# Shaping an antibody against a DUF3859 protein

The surface this antibody covered was a patchwork of loops, strands and a short helix, with charged side chains lying among prolines and other nonpolar groups. It belonged to a DUF3859 domain-containing protein from Hyphomicrobiales.

The target: MRVRRIARTGAALALITMAGPAVAGPRAEIVDFGVVAGRLVDSPPDAGQRALEPVRAMQKLRYIERSDRIEARLCRNFGITVKLLPTPPFRMPDRVEVRVLHPELTRPDGRQSAETRFPSYVIDGLSHIGFTFEHDWEMAPGAWTMIVSLRGDEIARKDFTVTLAPPGAPNSDCGVG

The starting heavy and light variable domains: VH: QVQLQESGPGLVKPSETLSLTCTVSGFSSSSDLDHWVRQAPGKGLEWLGVIEGTGSPAYNTPFTSRLTISVDTSKNQFSLKLSSVTAADTAVYYCARSSNSAFDHWGQGTLVTVSS VL: EIVLTQSPDFQSVTPKEKVTITCRASQSRDGPFHWYQQKPDQSPKLLIKHASKLESGIPSRFSGSGSGTDFTLTINSLEAEDAATYYCQQAFISYSTFGQGTKLEIK

In silico complex, binder last:
């Protein structure tokens, strides 16, 4: 028997039917979320960034706690990984637009924002969207929402609750090299 | 307009628990946090701790073993419990609200005397 | 732990004089600095936020400056009603500390 356990019955049919109906515009699926570990690296400036501090990228990331309730610890990263689904006739993009909505943050110099915007790369259909608490003034408790958009249309959204935690090491650069 | 008012007993015996409530009226913003501060007679301001709206607190280090701050959102109240009090805990106790870290609203203060 | 040290502890001053109060942090942190006025038997009142921003309703004779570890409150042309104790504060989201206070008295 050449074909072994290839069940074109329920499993194969379920896989085909779980491709789902076609929808207008691109689709995305949140495939992981929560507390993330990895290495922060400097990121090139991008004209689409609107942030109180330089945006950083993370290498070798992995999820260490799957939760939508995040303690605000210095150097903690949290976020989502989205998988972009092929939706003909749309081509797979190489970037998505990110908005992180948060409580109003105030720098020591008084500049304020309730929102952080940046592009995120799509690699093999996946994009990681995260935020790292790099300064005490970023560690605001309350509602944090990560919104992913493509060509102006929202394609994914994740709500988090950020809570107070004991103070971490002051003025850490979080190991950025 | 935000207003804060402390309430609770003004006299507490040594070794017992000091318990205060702050009632808050007016609007909240996403950057608002609620604090307890005390001032011993003739002394300066001492920050005790903070609480955010979902009930997570943070405490000043000397008080972590004795202090509990909690919130009751249904009553627009937050509270302080300080266990095992001594005469050194005699102070005016203030509740305060911060907006963007600045304490822009304060209660009138309530004197708590620890005496046998 | 950050300790804020104010100078002077006490000053007796003549009306219309310029008064300078300093606040020094024991280490450099990026938490905002604020200044408060407290009159006898009253709650503290916010004067200056984020080092230099005057709070609404506070007279323009009050000003603040500084960065890093050294901060200054200035009262230009002191008035009799400015007799009070003044506190600096460094405020982090999950922690705050106050200076020991500076008492101003009118001669």

Binder residues are labelled heavy or light and numbered sequentially along each chain. Every structure and outcome came from computer prediction, and none from an experiment. Each trial was compared with the incumbent, the best design up to that point.

## Trial 1: heavy Val50 to Trp

Swapping heavy Val50 to Trp, in CDR-H2, made the design far inferior by the score. The valine had only grazed target Leu164, and the variant could not be placed confidently. The bulky indole probably needed more room than this spot offered.

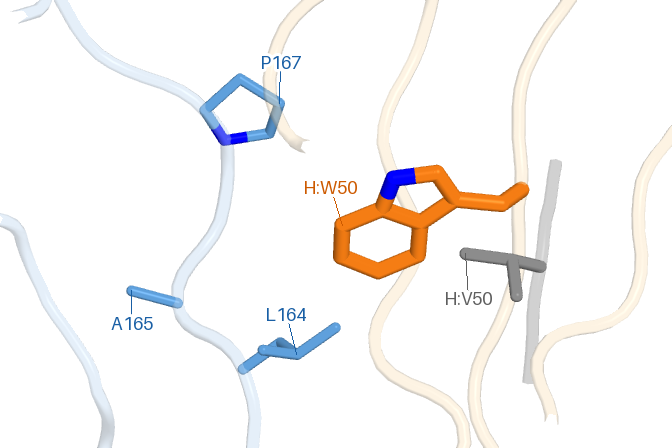
Heavy Val50 to Trp, with the old side chain gray, the new one orange, and target Leu164, Ala165 and Pro167 blue. In every panel, a dashed line is a polar contact in that particular model; the discussion ignores those that don't recur across predictions.

## Trial 2: light Asp30 to Arg, light Phe92 to Lys

With light Asp30 to Arg and light Phe92 to Lys, predicted binding was far weaker. The aspartate, in CDR-L1, had hydrogen-bonded to target His135, while the phenylalanine, in CDR-L3, had rested against target Asp136. No reliable pose emerged, so adding positive charges near a target acid was evidently no easy gain.

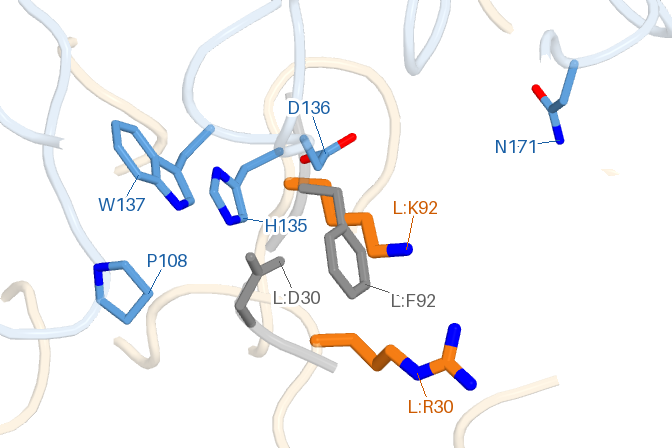
Light Asp30 to Arg and Phe92 to Lys, with target His135, Asp136 and Trp137.

## Trial 3: light His50 to Asp

Light His50 to Asp, in CDR-L2, was expected to give a weaker binder. The histidine had leaned on target Thr106, which the shorter acid seemed unable to cover. New contacts from light Ser94 and Tyr95 to target Ala165 and Pro167 did not compensate.

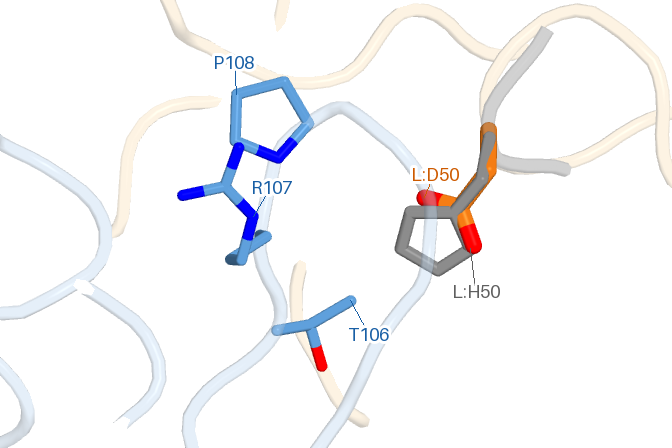
Light His50 to Asp, with target Thr106, Arg107 and Pro108.

## Trial 4: heavy Leu33 to Arg

Heavy Leu33 to Arg, in CDR-H1, was far inferior by the score. Leucine had met target Pro141, one nonpolar surface against another. With arginine the pose became uncertain, perhaps because a long, charged side chain was costly to bury there.

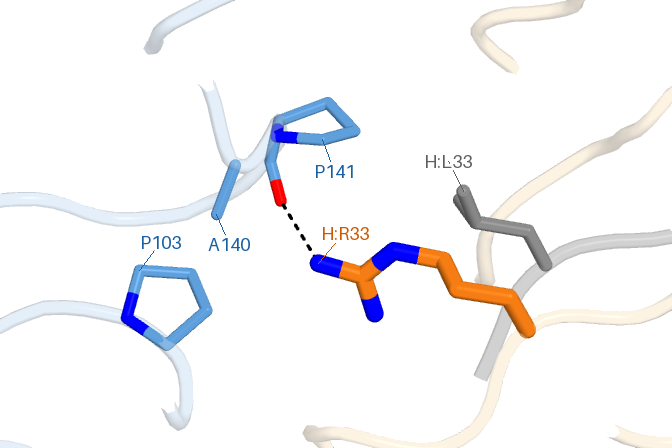
Heavy Leu33 to Arg, with target Pro103, Ala140 and Pro141.

## Trial 5: light Gly31 to Ala

The design with light Gly31 to Ala was predicted to bind more tightly and became the incumbent. This CDR-L1 glycine had made no lasting contact, and alanine merely brushed target Pro108. So faint a touch explained little, though alanine may also have steadied the loop by restricting its backbone.

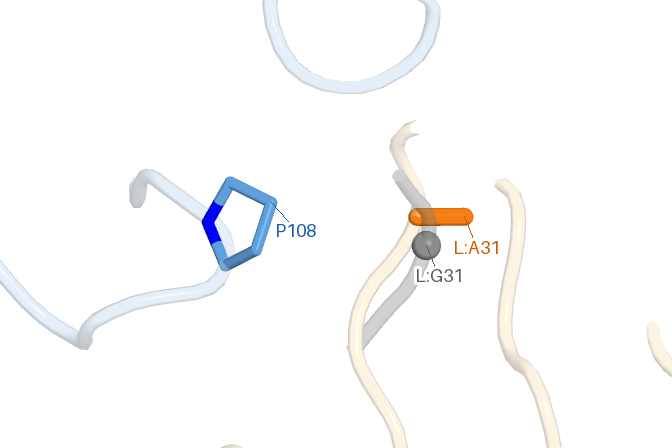
Light Gly31 to Ala, beside target Pro108.

## Trial 6: heavy Ser31 to Asn, heavy Pro57 to Gly, light Pro32 to Gly

Combining heavy Ser31 to Asn, heavy Pro57 to Gly and light Pro32 to Gly greatly weakened predicted binding. The asparagine gained packing and a backbone hydrogen bond with target Glu104, and heavy position 57 still only skimmed the target. However, light position 32 lost target Pro108, and heavy Ser30 lost target Pro103. Trading rigid prolines for glycines may have loosened both loops, although no swap was isolated.

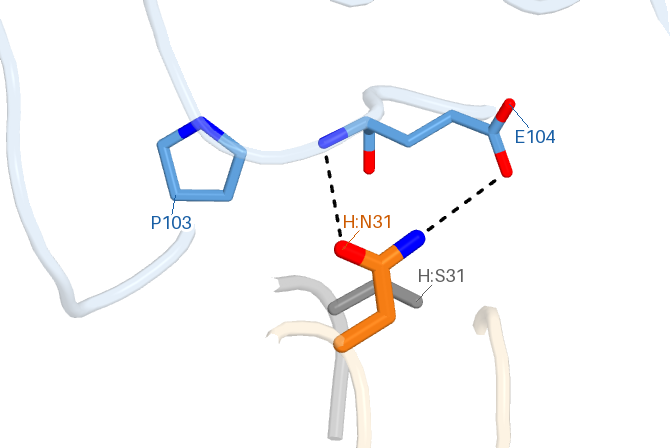
Heavy Ser31 to Asn, with target Pro103 and Glu104.

## Trial 7: heavy Ser30 to Leu, heavy Glu52 to Ile

Heavy Ser30 to Leu with heavy Glu52 to Ile was expected to make a far weaker binder. The serine had touched target Pro103 and hydrogen-bonded to the Glu104 backbone; the glutamate had lain against target Pro141 and Leu164. Branched, nonpolar replacements may have fitted poorly, but without a dependable pose neither could be singled out.

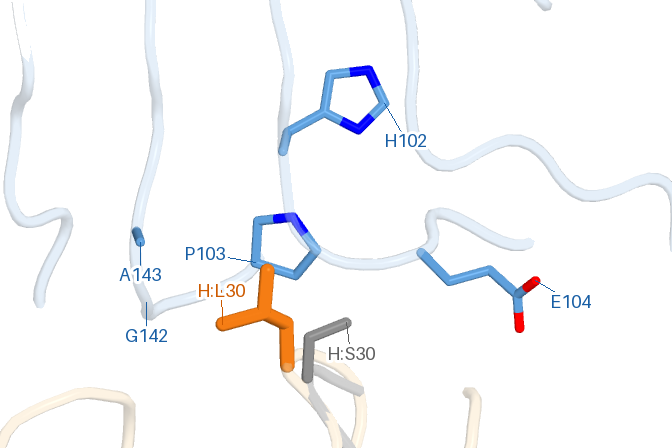
Heavy Ser30 to Leu, overlaid on the earlier pose, with target His102, Pro103 and Glu104.

## Trial 8: heavy Glu52 to Asp, heavy Pro57 to Ala

Heavy Glu52 to Asp and heavy Pro57 to Ala, both in CDR-H2, were together superior by the score and were carried forward. Aspartate kept the packing against target Pro141 and Leu164 and added a hydrogen bond to the Leu164 backbone, while alanine hardly reached the target.

Other contacts rearranged: heavy Val50 settled against target Leu164 and heavy Thr54 against target Thr163, as heavy Ser56 let go of both. The shorter acid may have allowed a closer fit, but the gain belonged to the pair.

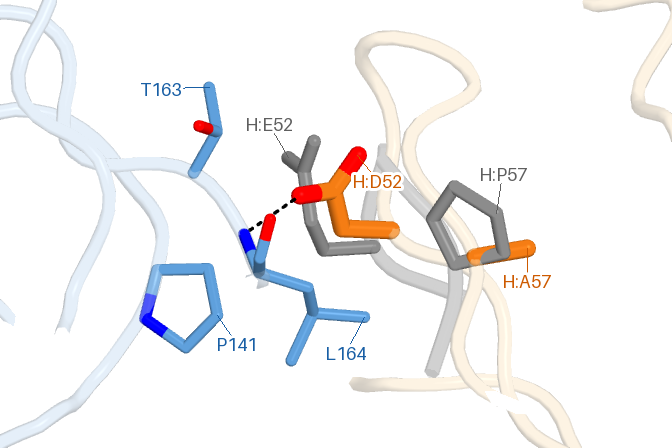
Heavy Glu52 to Asp and Pro57 to Ala, with target Pro141, Thr163 and Leu164.

## Trial 9: light Pro32 to Ser

Light Pro32 to Ser left predicted binding about the same, and the incumbent stayed. In this design the proline only grazed target Pro108, and serine made similarly faint contacts from Thr106 to Pro108.

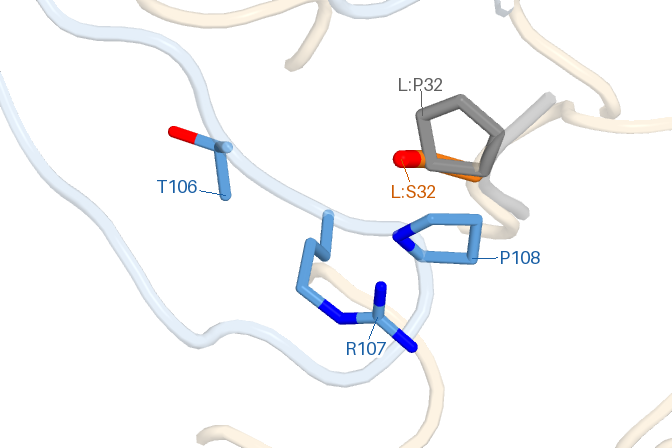
Light Pro32 to Ser, with target Thr106, Arg107 and Pro108.

## Trial 10: light Phe92 to Leu

Light Phe92 to Leu was about level by the score and was not kept. Both side chains packed against target Asp136, suggesting that the aromatic ring was dispensable. Light Asp30 lost its packing against target His135 and its hydrogen bond to Trp137, at no evident net cost.

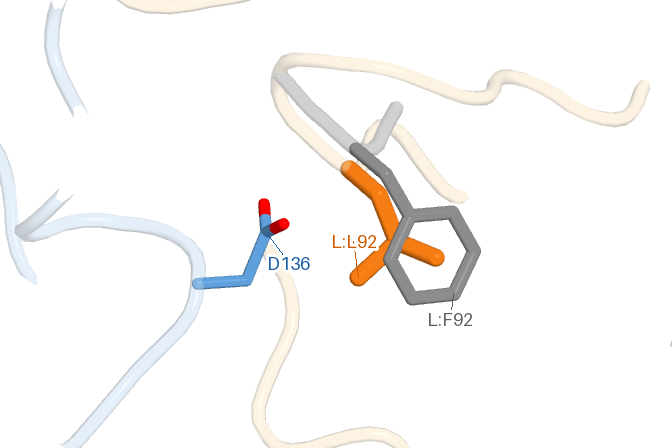
Light Phe92 to Leu, beside target Asp136.

## Trial 11: heavy Thr54 to Val

Heavy Thr54 to Val made little difference to expected binding, so threonine remained. Valine, similar in shape but lacking the hydroxyl, met target Thr163 just as threonine had. Shape seemed to matter more than polarity here.

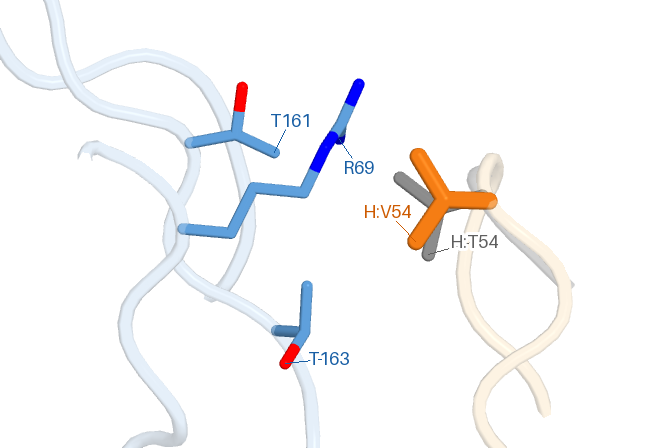
Heavy Thr54 to Val, with target Arg69, Thr161 and Thr163.

## Trial 12: heavy Ser101 to Thr, light Asp30 to Trp, light Phe92 to Leu

With heavy Ser101 to Thr, light Asp30 to Trp and light Phe92 to Leu, the design was predicted to bind more tightly and took over as incumbent. Where aspartate had hydrogen-bonded to target His135 and Trp137, tryptophan spread across both and reached Glu53, Arg107 and Pro108. Leucine touched target Asp136 and Pro167, while heavy position 101, in CDR-H3, still made no steady contact.

The pose shifted, and light Arg29 gained a salt bridge to target Asp136 and a hydrogen bond to the Gly168 backbone, although light Ile93 lost some contacts. The broad indole was a plausible contributor, but it was never tested alone.

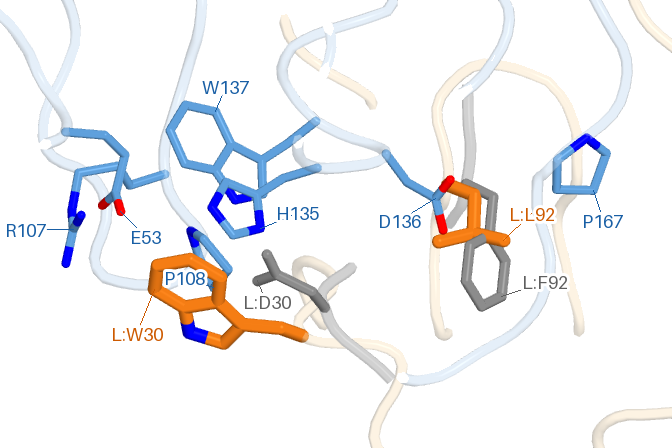
Light Asp30 to Trp and Phe92 to Leu, with target Glu53, Arg107, Pro108, His135, Asp136, Trp137 and Pro167.

## Trial 13: heavy Ser30 to Arg, light Tyr95 to Ile

Pairing heavy Ser30 to Arg with light Tyr95 to Ile proved inferior by the score. Arginine met target Ala143 instead of Pro103, which passed to heavy Ser31, and isoleucine retained target Pro167. Light Arg29 lost its salt bridge and backbone hydrogen bond, which may have been the real cost.

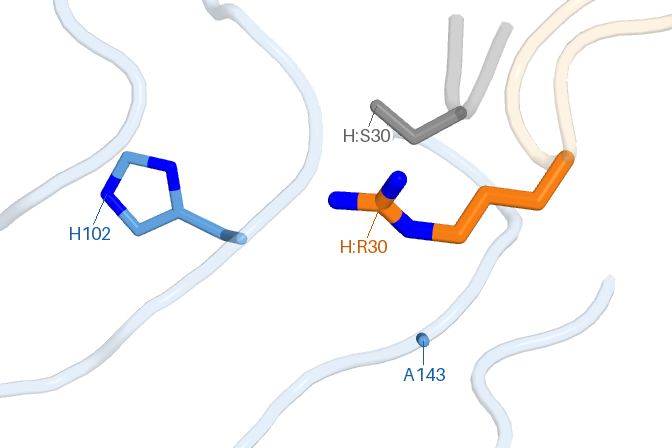
Heavy Ser30 to Arg, with the old binder overlaid on the new pose near target His102 and Ala143.

## Trial 14: heavy Val50 to Ile, heavy Asn100 to Tyr, light Tyr95 to Ala

Heavy Val50 to Ile, heavy Asn100 to Tyr and light Tyr95 to Ala gave a design predicted to bind far more weakly. Isoleucine held on to target Leu164, but the new tyrosine lost asparagine's hydrogen bonds to target Glu104 and Thr106, and alanine fell short of Pro167. The pose moved, and light Arg29 again lost its salt bridge. Any of these losses could have contributed.

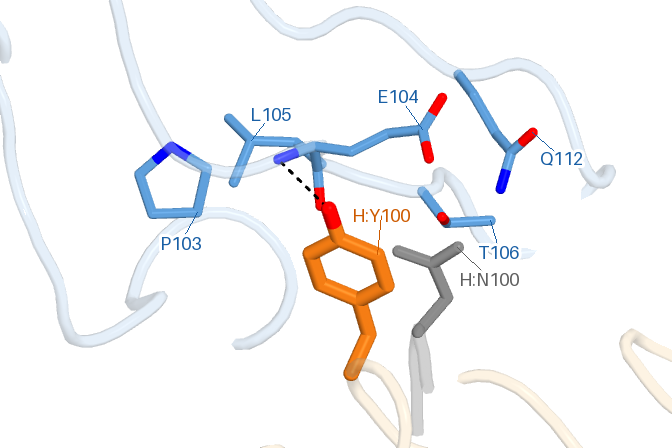
Heavy Asn100 to Tyr, with target Glu104, Leu105 and Thr106.

## Trial 15: heavy Ile51 to Thr, heavy Asn100 to Gly, light Pro32 to Gly

Together, heavy Ile51 to Thr, heavy Asn100 to Gly and light Pro32 to Gly were far inferior by the score. No trustworthy pose remained. The isoleucine had scarcely met target Leu164, but the glycines removed the amide that bonded to target Glu104 and Thr106 and the ring that rested on Pro108. Lost contacts and looser loops were both possible causes.

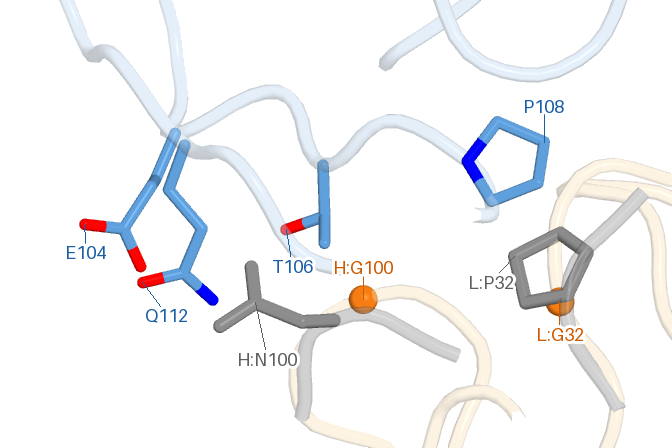
Heavy Asn100 to Gly and light Pro32 to Gly, overlaid on the earlier pose, with target Glu104, Thr106 and Pro108.

## Trial 16: heavy Thr54 to Val

Heavy Thr54 to Val, repeated on the newer incumbent, again left predicted binding essentially unchanged and was not adopted. Contact with target Thr163 persisted, supporting the idea that the hydroxyl added little.

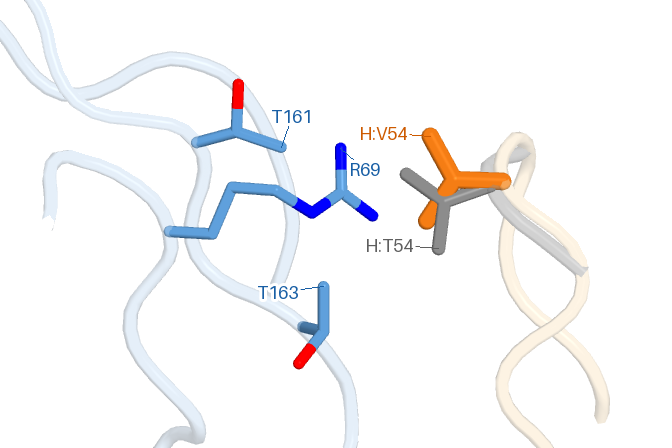
Heavy Thr54 to Val, near target Arg69, Thr161 and Thr163.

## Trial 17: light Ile93 to Tyr

Light Ile93 to Tyr, in CDR-L3, was expected to bind about as well as the incumbent, which stayed. Tyrosine kept target Trp137, Met139 and Ala140 and added Pro141. As the pose shifted, light Lys53 gained a hydrogen bond to target Gln112, but heavy Asn100 lost its bond to target Glu104. Gains and losses apparently cancelled.

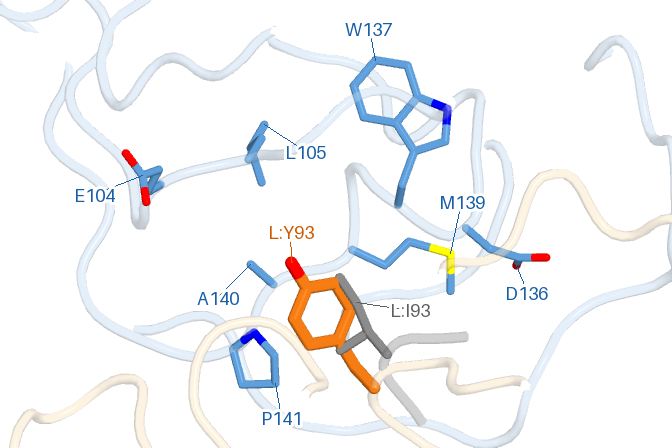
Light Ile93 to Tyr, with target Trp137, Met139, Ala140 and Pro141.

## The swaps carried forward

The best design came from trial 12 and was far superior to the start by the score, with a confidently modelled interface. It carried heavy Glu52 to Asp, Pro57 to Ala and Ser101 to Thr, along with light Asp30 to Trp, Gly31 to Ala and Phe92 to Leu.

Its sequences: VH: QVQLQESGPGLVKPSETLSLTCTVSGFSSSSDLDHWVRQAPGKGLEWLGVIDGTGSAAYNTPFTSRLTISVDTSKNQFSLKLSSVTAADTAVYYCARSSNTAFDHWGQGTLVTVSS VL: EIVLTQSPDFQSVTPKEKVTITCRASQSRWAPFHWYQQKPDQSPKLLIKHASKLESGIPSRFSGSGSGTDFTLTINSLEAEDAATYYCQQALISYSTFGQGTKLEIK

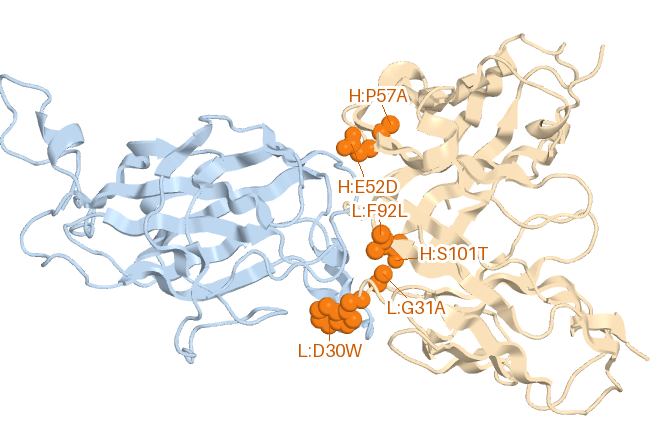
The final complex, with the target pale blue, the binder pale orange and the changed side chains as orange spheres.

So what did this target want? On the heavy chain, the predictions favored moderate-sized nonpolar side chains, Leu33 and Val50, against target Pro141 and Leu164. They also favored designs with short polar groups: heavy Asp52 bonding to the target's Leu164 backbone, and heavy Asn100 to target Glu104 and Thr106.

On the light chain, the preferred arrangement had a broad ring at position 30, alanine at 31, Arg29 paired with target Asp136, and His50 against target Thr106. There was latitude in the packing: light position 92 accepted phenylalanine or leucine, light 93 isoleucine or tyrosine, and heavy 54 threonine or valine.

The predictions argued against great bulk at heavy 50, arginine at heavy 33 and aspartate at light 50. Less certainly, because these swaps came in groups, they also discouraged positive charges at light 30 and 92, large side chains at heavy 30, replacing heavy Asn100, and putting glycines into the binding loops.